User: How does a nanobody grip a helical surface where greasy side chains lie among charged ones? The target is FucR, a DNA-binding transcriptional activator from Clostridium, possibly just one domain of it.

Target sequence: MKIDRLLGILNILVNADRITIKELSERFEVSKRTIFRDLDTLNKSGIPIATYSGIGGGVSVVKGYKCKKIFFLRMI

Starting nanobody: QVQLVESGGGLVQPRGSLRLSCAASGFSISNYLVSWYRQAPGKEREMVSTILSGGVPINYSDSVKGRFTISRDNAKNTVYLHMNSLKPEDTAVYYCNADDGYYSPWGQGTQVTVSS

The predicted pose of the binder on its target:
Amino acid sequence: MKIDRLLGILNILVNADRITIKELSERFEVSKRTIFRDLDTLNKSGIPIATYSGIGGGVSVVKGYKCKKIFFLRMI
Amino acid sequence: QVQLVESGGGLVQPRGSLRLSCAASGFSISNYLVSWYRQAPGKEREMVSTILSGGVPINYSDSVKGRFTISRDNAKNTVYLHMNSLKPEDTAVYYCNADDGYYSPWGQGTQVTVSS
Repeated sequence: MKIDRLLGILNILVNADRITIKELSERFEVSKRTIFRDLDTLNKSGIPIATYSGIGGGVSVVKGYKCKKIFFLRMI
Repeated sequence: QVQLVESGGGLVQPRGSLRLSCAASGFSISNYLVSWYRQAPGKEREMVSTILSGGVPINYSDSVKGRFTISRDNAKNTVYLHMNSLKPEDTAVYYCNADDGYYSPWGQGTQVTVSS
């Protein structure tokens, strides 16, 4: 279910230093394109996505960000 | 009518630079993630770079990292691909694709040719 995937991605982003698009794609068993859409959805919701350049790459939430339950409830 | 139009392609020398533009008309690009793809003759279309609707560059292919920069100007309803240090292997038709999760239009493409 899409909402379960969005929550899962957000939980990973909040708890990890960074994760690659490939790892998200593999973990949730969706295409990289679907992961891009999910990340864009989260970013539109106010989640501050950061990217890492260079070999390996990856995404994270901006340093110091904490998941705010209120944002999440209002998006649902 | 909804349309994406790429421009800025052409013939360029190796190590040269180009800026491609992807201009939206008939809709606002501001809610769309945008990707650049390219297709060389006889090859499959490959992703080059993607930028989120909020302006975050989320992806570059390994072959273009450090040389290409994706950016957007929502006030001009346009997304750019800044291409530096061009190589003959960058020769392809470059396409932009916008996507809001429901509608995913493509442009017609612009030719980039890097002389060998």

Model: It has to cover the nonpolar groups without stranding the charges. Here the target's Phe36 and Leu39 share a helix with Arg33, Arg37, Asp40, Asn43 and Lys44. All structures and outcomes are computed rather than measured, with each substitution judged by how a structure predictor scores the interface. Numbering is sequential along each chain, not an antibody scheme.

User: Each trial is compared with the incumbent, the best design so far. What about D99A? The binder's Asp99, in CDR3, forms salt bridges with the target's Arg33 and Arg37.

Model: The variant is inferior by the score and has no reliable pose. Alanine probably leaves those arginines short of a countercharge.

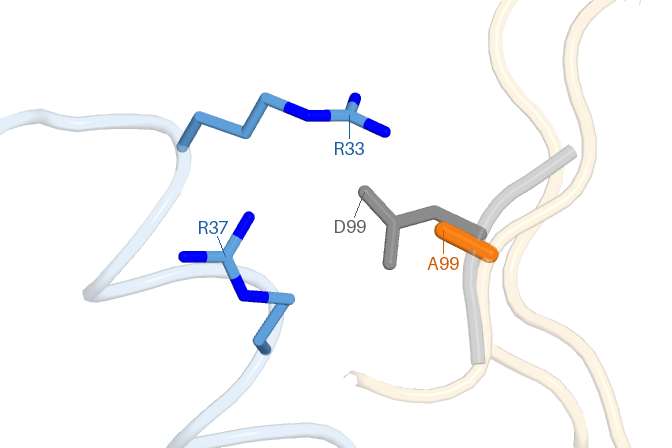
D99A beside the target's Arg33 and Arg37, with the old side chain gray, the new one orange and target residues blue. Here and below, any dashes link polar atoms that lie close in one sampled model; the text counts only contacts that most of the models share.

User: And L33Q? Leu33, in CDR1, rests against the target's Phe36, Arg37 and Asp40.

Model: Far inferior, and the model cannot place the binder confidently. A polar amide likely makes a poor cover for an aromatic ring.

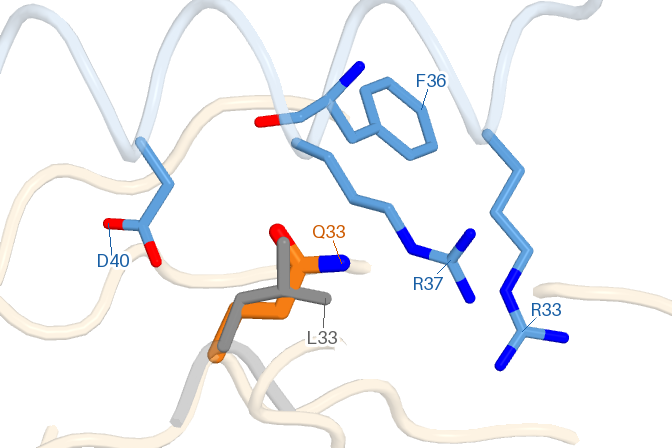
L33Q with the target's Arg33, Phe36, Arg37 and Asp40.

User: What does G54M do? Gly54, in CDR2, only grazes the target's Asp40 and Asn43.

Model: It is superior by the score and becomes the incumbent. Methionine lies against the target's Asn43 and Lys44, apparently covering surface that glycine cannot reach.

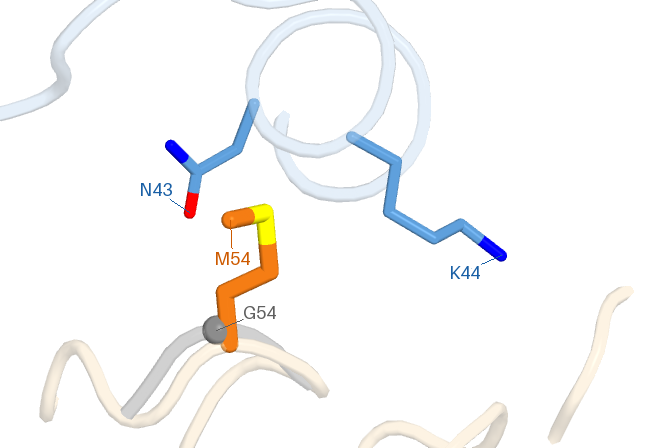
G54M with the target's Asn43 and Lys44.

User: How about T50S, where CDR2's Thr50 meets the target's Phe36?

Model: The score rates it far inferior. Serine still touches Phe36, but the binder's Leu52 loses the target's Leu39. Threonine's methyl group may support the surrounding packing.

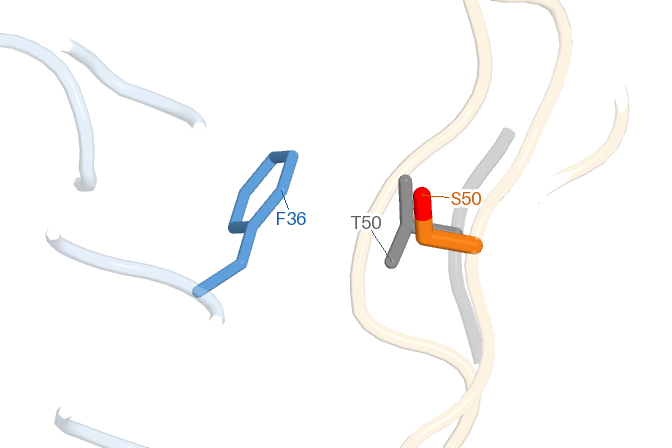
T50S beside the target's Phe36.

User: What if L33P replaces the leucine lying on the target's Phe36, Arg37 and Asp40?

Model: That is inferior. Proline keeps Phe36 and Asp40 but misses Arg37, and CDR2's contacts shift, with Asn59 leaving Phe36. The ring is nonpolar but probably too short.

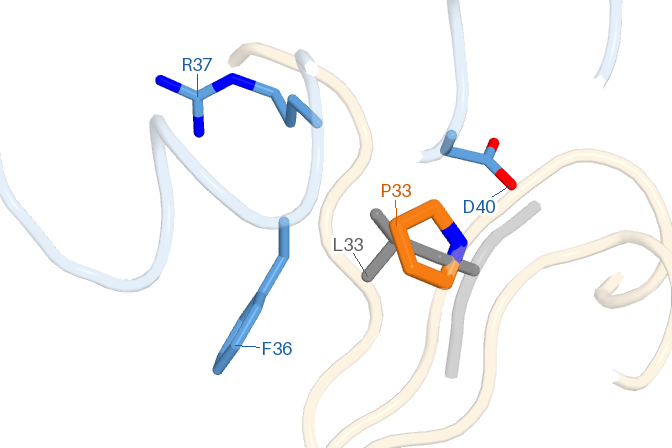
L33P with the target's Phe36, Arg37 and Asp40.

User: And M54K, changing the methionine against the target's Asn43 and Lys44?

Model: The two are about level, so methionine stays. Lysine touches the same residues, suggesting that a long side chain matters more here than its charge.

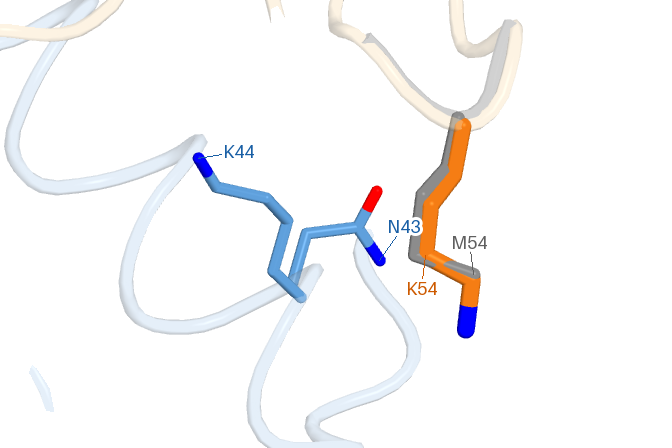
M54K with the target's Asn43 and Lys44.

User: What about P57Y+D99W? The backbone of CDR2's Pro57 hydrogen-bonds to the target's Thr51, and Asp99 pairs with its arginines.

Model: This pair is far inferior, with no dependable pose. Losing the acid plausibly contributes, as with D99A, but tyrosine's share is unknown.

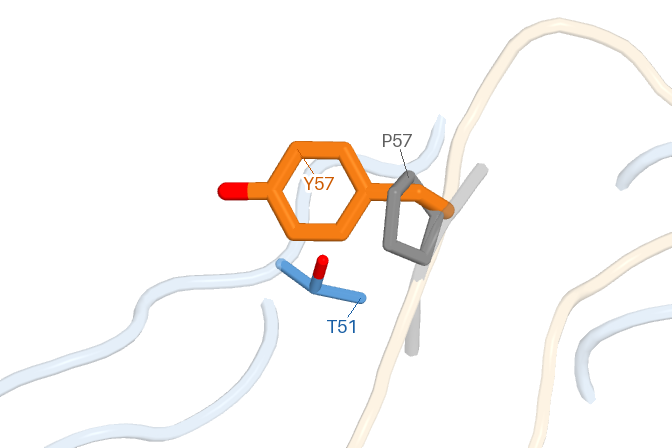
P57Y beside the target's Thr51.

User: And S53A+N59W, both in CDR2? Ser53 hydrogen-bonds to the target's Asp40 through backbone and side chain, while Asn59 touches its Phe36.

Model: Superior by the score, so both join Met54 in the incumbent. Ala53 keeps the backbone bond, and Trp59 spreads across the target's Ile21, Lys32 and Phe36, though Pro57 loses its bond to Thr51. The broader nonpolar cover may explain the gain, but neither substitution is tested alone.

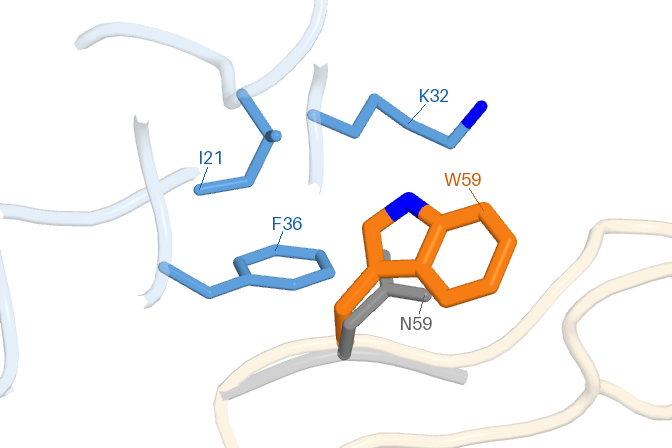
N59W with the target's Ile21, Lys32 and Phe36.

User: How does L52R+D100W fare? Leu52, in CDR2, sits on the target's Leu39, Asp40 and Asn43; Asp100, in CDR3, has no stable contact.

Model: It comes out far inferior, without a trustworthy pose. Arginine may fit badly in leucine's partly greasy niche despite the nearby acid, though tryptophan could also be responsible.

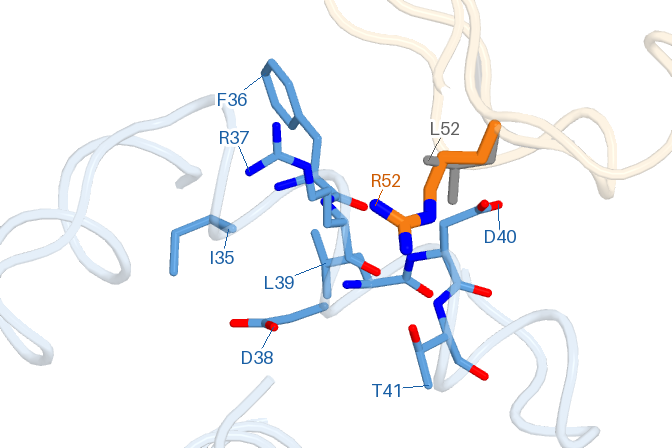
L52R, overlaid on the earlier design's pose, with the target's Ile35 through Thr41.

User: And L33P+W59N? Leu33 covers the target's Phe36, Arg37 and Asp40, and Trp59 its Ile21, Lys32 and Phe36.

Model: By the score it is far inferior, and the pose is uncertain. Proline already costs something alone, and removing tryptophan probably uncovers more of the Phe36 patch.

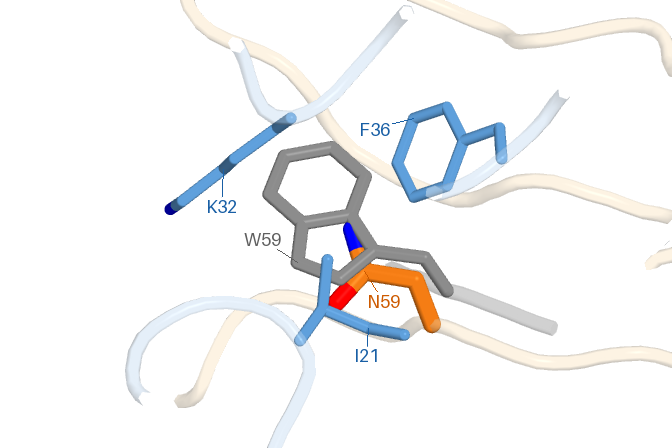
W59N with the target's Ile21, Lys32 and Phe36.

User: What of L33I+S104A? Besides that same leucine, it changes CDR3's Ser104, which hydrogen-bonds to the target's Arg33.

Model: The result is inferior. Isoleucine keeps leucine's partners, but alanine only brushes Arg33, and CDR2 rearranges, with Ile58 leaving the target's Phe36 and Leu39. Either the altered branching or the missing hydroxyl could be the cause.

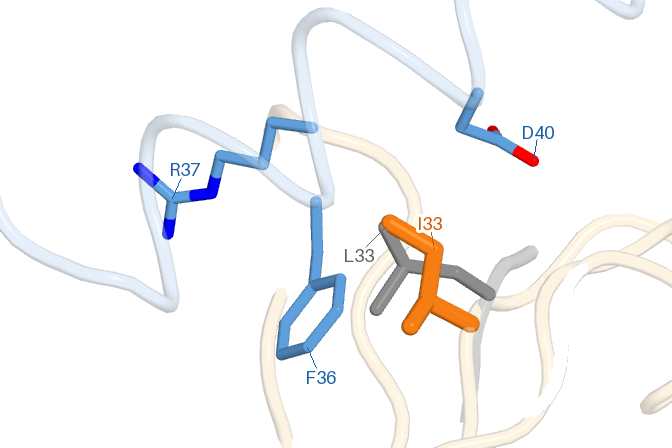
L33I with the target's Phe36, Arg37 and Asp40.

User: And P57H+I58W? Pro57 now hardly reaches the target's Thr51, while Ile58 nestles against its Phe36, Leu39 and Val59.

Model: Far inferior by the score. Histidine hydrogen-bonds to the backbone of the target's Ile49, and tryptophan moves to the target's Gly54 and Ile55. These new contacts seem a poor trade for isoleucine's place in the hydrophobic cluster.

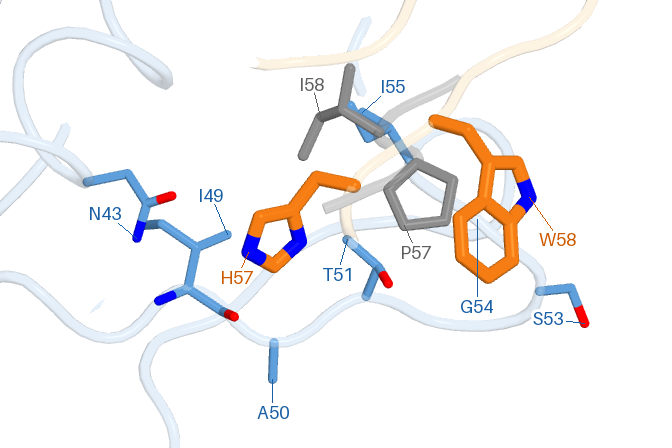
P57H+I58W with the target's Asn43, Ile49, Ala50, Thr51, Ser53, Gly54 and Ile55.

User: What happens with L33A+D99F, changing the leucine on the target's Phe36, Arg37 and Asp40 and the acid paired with its arginines?

Model: It proves far inferior. Alanine reaches only Asp40. Phenylalanine lies against Arg33, Phe36 and Arg37, but the salt bridges vanish, as does Ser104's hydrogen bond. Aromatic contact apparently cannot offset the combined losses.

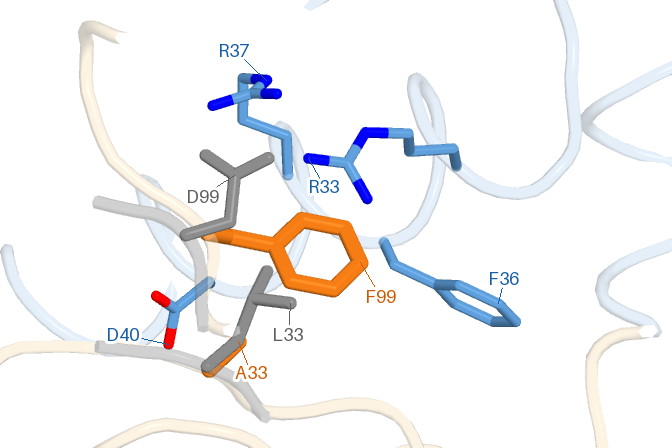
L33A+D99F with the target's Arg33, Phe36, Arg37 and Asp40.

User: And T50R, at the threonine touching the target's Phe36?

Model: The score puts it far below the incumbent. Arginine still meets Phe36 but brings positive charge near the target's Arg33, while the binder's Leu33, Leu52 and Trp59 all lose some packing. Repulsion and crowding are both plausible.

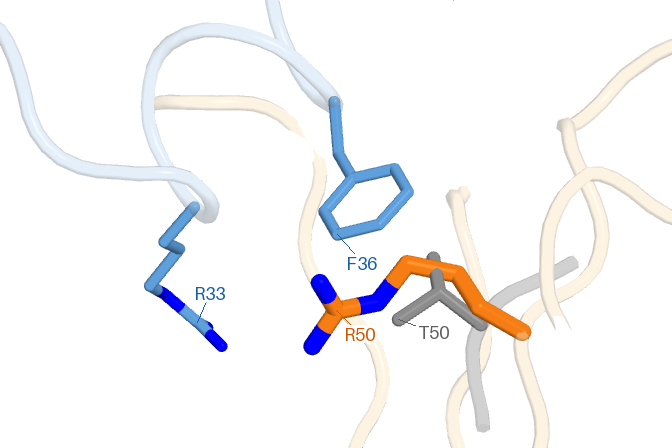
T50R with the target's Arg33 and Phe36.

User: What about N31K+A53Y? CDR1's Asn31 and CDR2's Ala53 make backbone hydrogen bonds to the target's Lys44 and Asp40, respectively.

Model: Together they are far inferior. Both bonds survive, and tyrosine adds packing on Asp40, Asn43 and Lys44, so the contacts do not explain the drop.

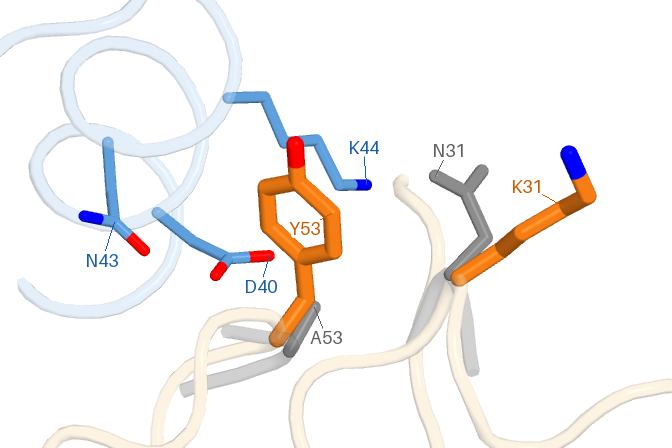
N31K+A53Y with the target's Asp40, Asn43 and Lys44.

User: And L33N, again at the leucine over the target's Phe36, Arg37 and Asp40?

Model: This variant is far inferior, with no convincing placement. Asparagine is close to leucine in size, which points to polarity as the problem, as with glutamine.

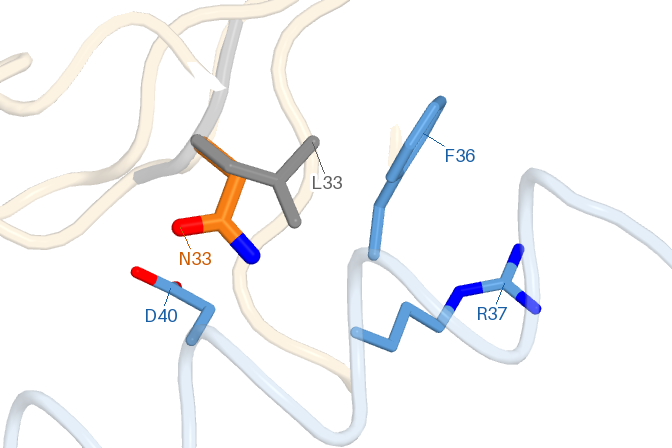
L33N, overlaid on the earlier design's pose, with the target's Phe36, Arg37 and Asp40.

User: How about T50D+L52V? Thr50 contacts the target's Phe36, and Leu52 its Leu39, Asp40 and Asn43.

Model: The pair scores as far inferior, and no firm pose emerges. A charge against the ring and a shorter reach toward Leu39 could each hurt.

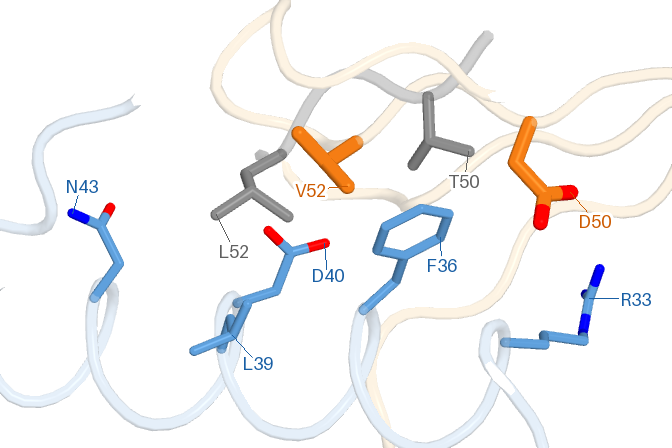
T50D+L52V with the target's Arg33, Phe36, Leu39, Asp40 and Asn43.

User: And L52Q+D99S? Leu52 lies on the target's Leu39, Asp40 and Asn43, and Asp99 bridges to its Arg33 and Arg37.

Model: It is far inferior by the score and lacks a credible pose. The variant gives up a nonpolar side chain and a countercharge at once, and both losses may matter.

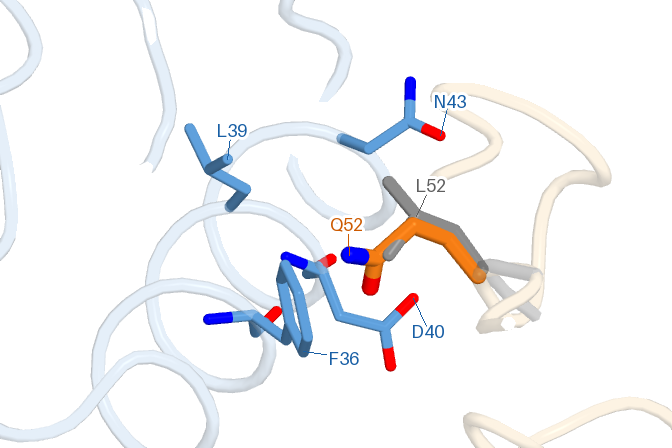
L52Q, overlaid on the earlier design's pose, with the target's Phe36, Leu39, Asp40 and Asn43.

User: Which design is best overall?

Model: The one carrying S53A+G54M+N59W. It is far superior to the start by the score, with a moderately confident predicted interface, though whether it really binds is unknown.

Final sequence: QVQLVESGGGLVQPRGSLRLSCAASGFSISNYLVSWYRQAPGKEREMVSTILAMGVPIWYSDSVKGRFTISRDNAKNTVYLHMNSLKPEDTAVYYCNADDGYYSPWGQGTQVTVSS

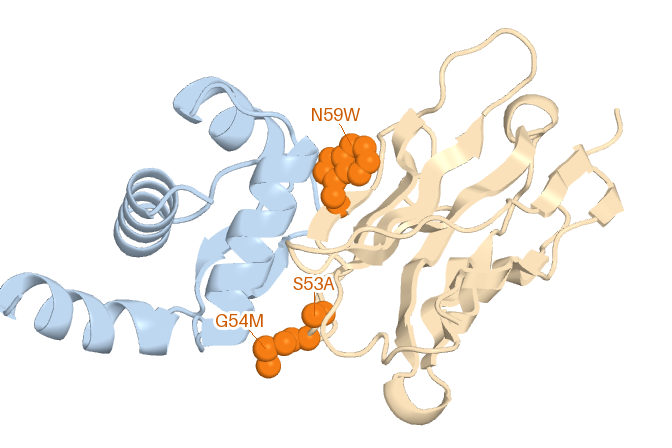
The final complex, with the target pale blue, the binder pale orange and side chains that differ from the start as orange spheres.

User: So what does this target want from a binder?

Model: The predictions favor a close-fitting, largely nonpolar cover around the target's Phe36 and Leu39. On the binder, that means leucine at 33 and threonine at 50, along with Leu52, Ile58 and Trp59, although those three are tested only in paired substitutions. Framework Met47 also touches the ring.

Beside that patch, they favor an acid at binder position 99 for the target's Arg33 and Arg37, with Tyr37, Asn97 and Ser104 hydrogen-bonding to Arg33. Near the target's Asn43, a long side chain at 54 is preferred to glycine, with methionine and lysine about equal. Alanine at 53 is enough to keep the backbone bond to the target's Asp40.

The predictions argue against amides or proline at 33, serine or arginine at 50, and removing the charge at 99. They also disfavor adding bulk merely to gain contacts, especially when it displaces packing around the target's Phe36.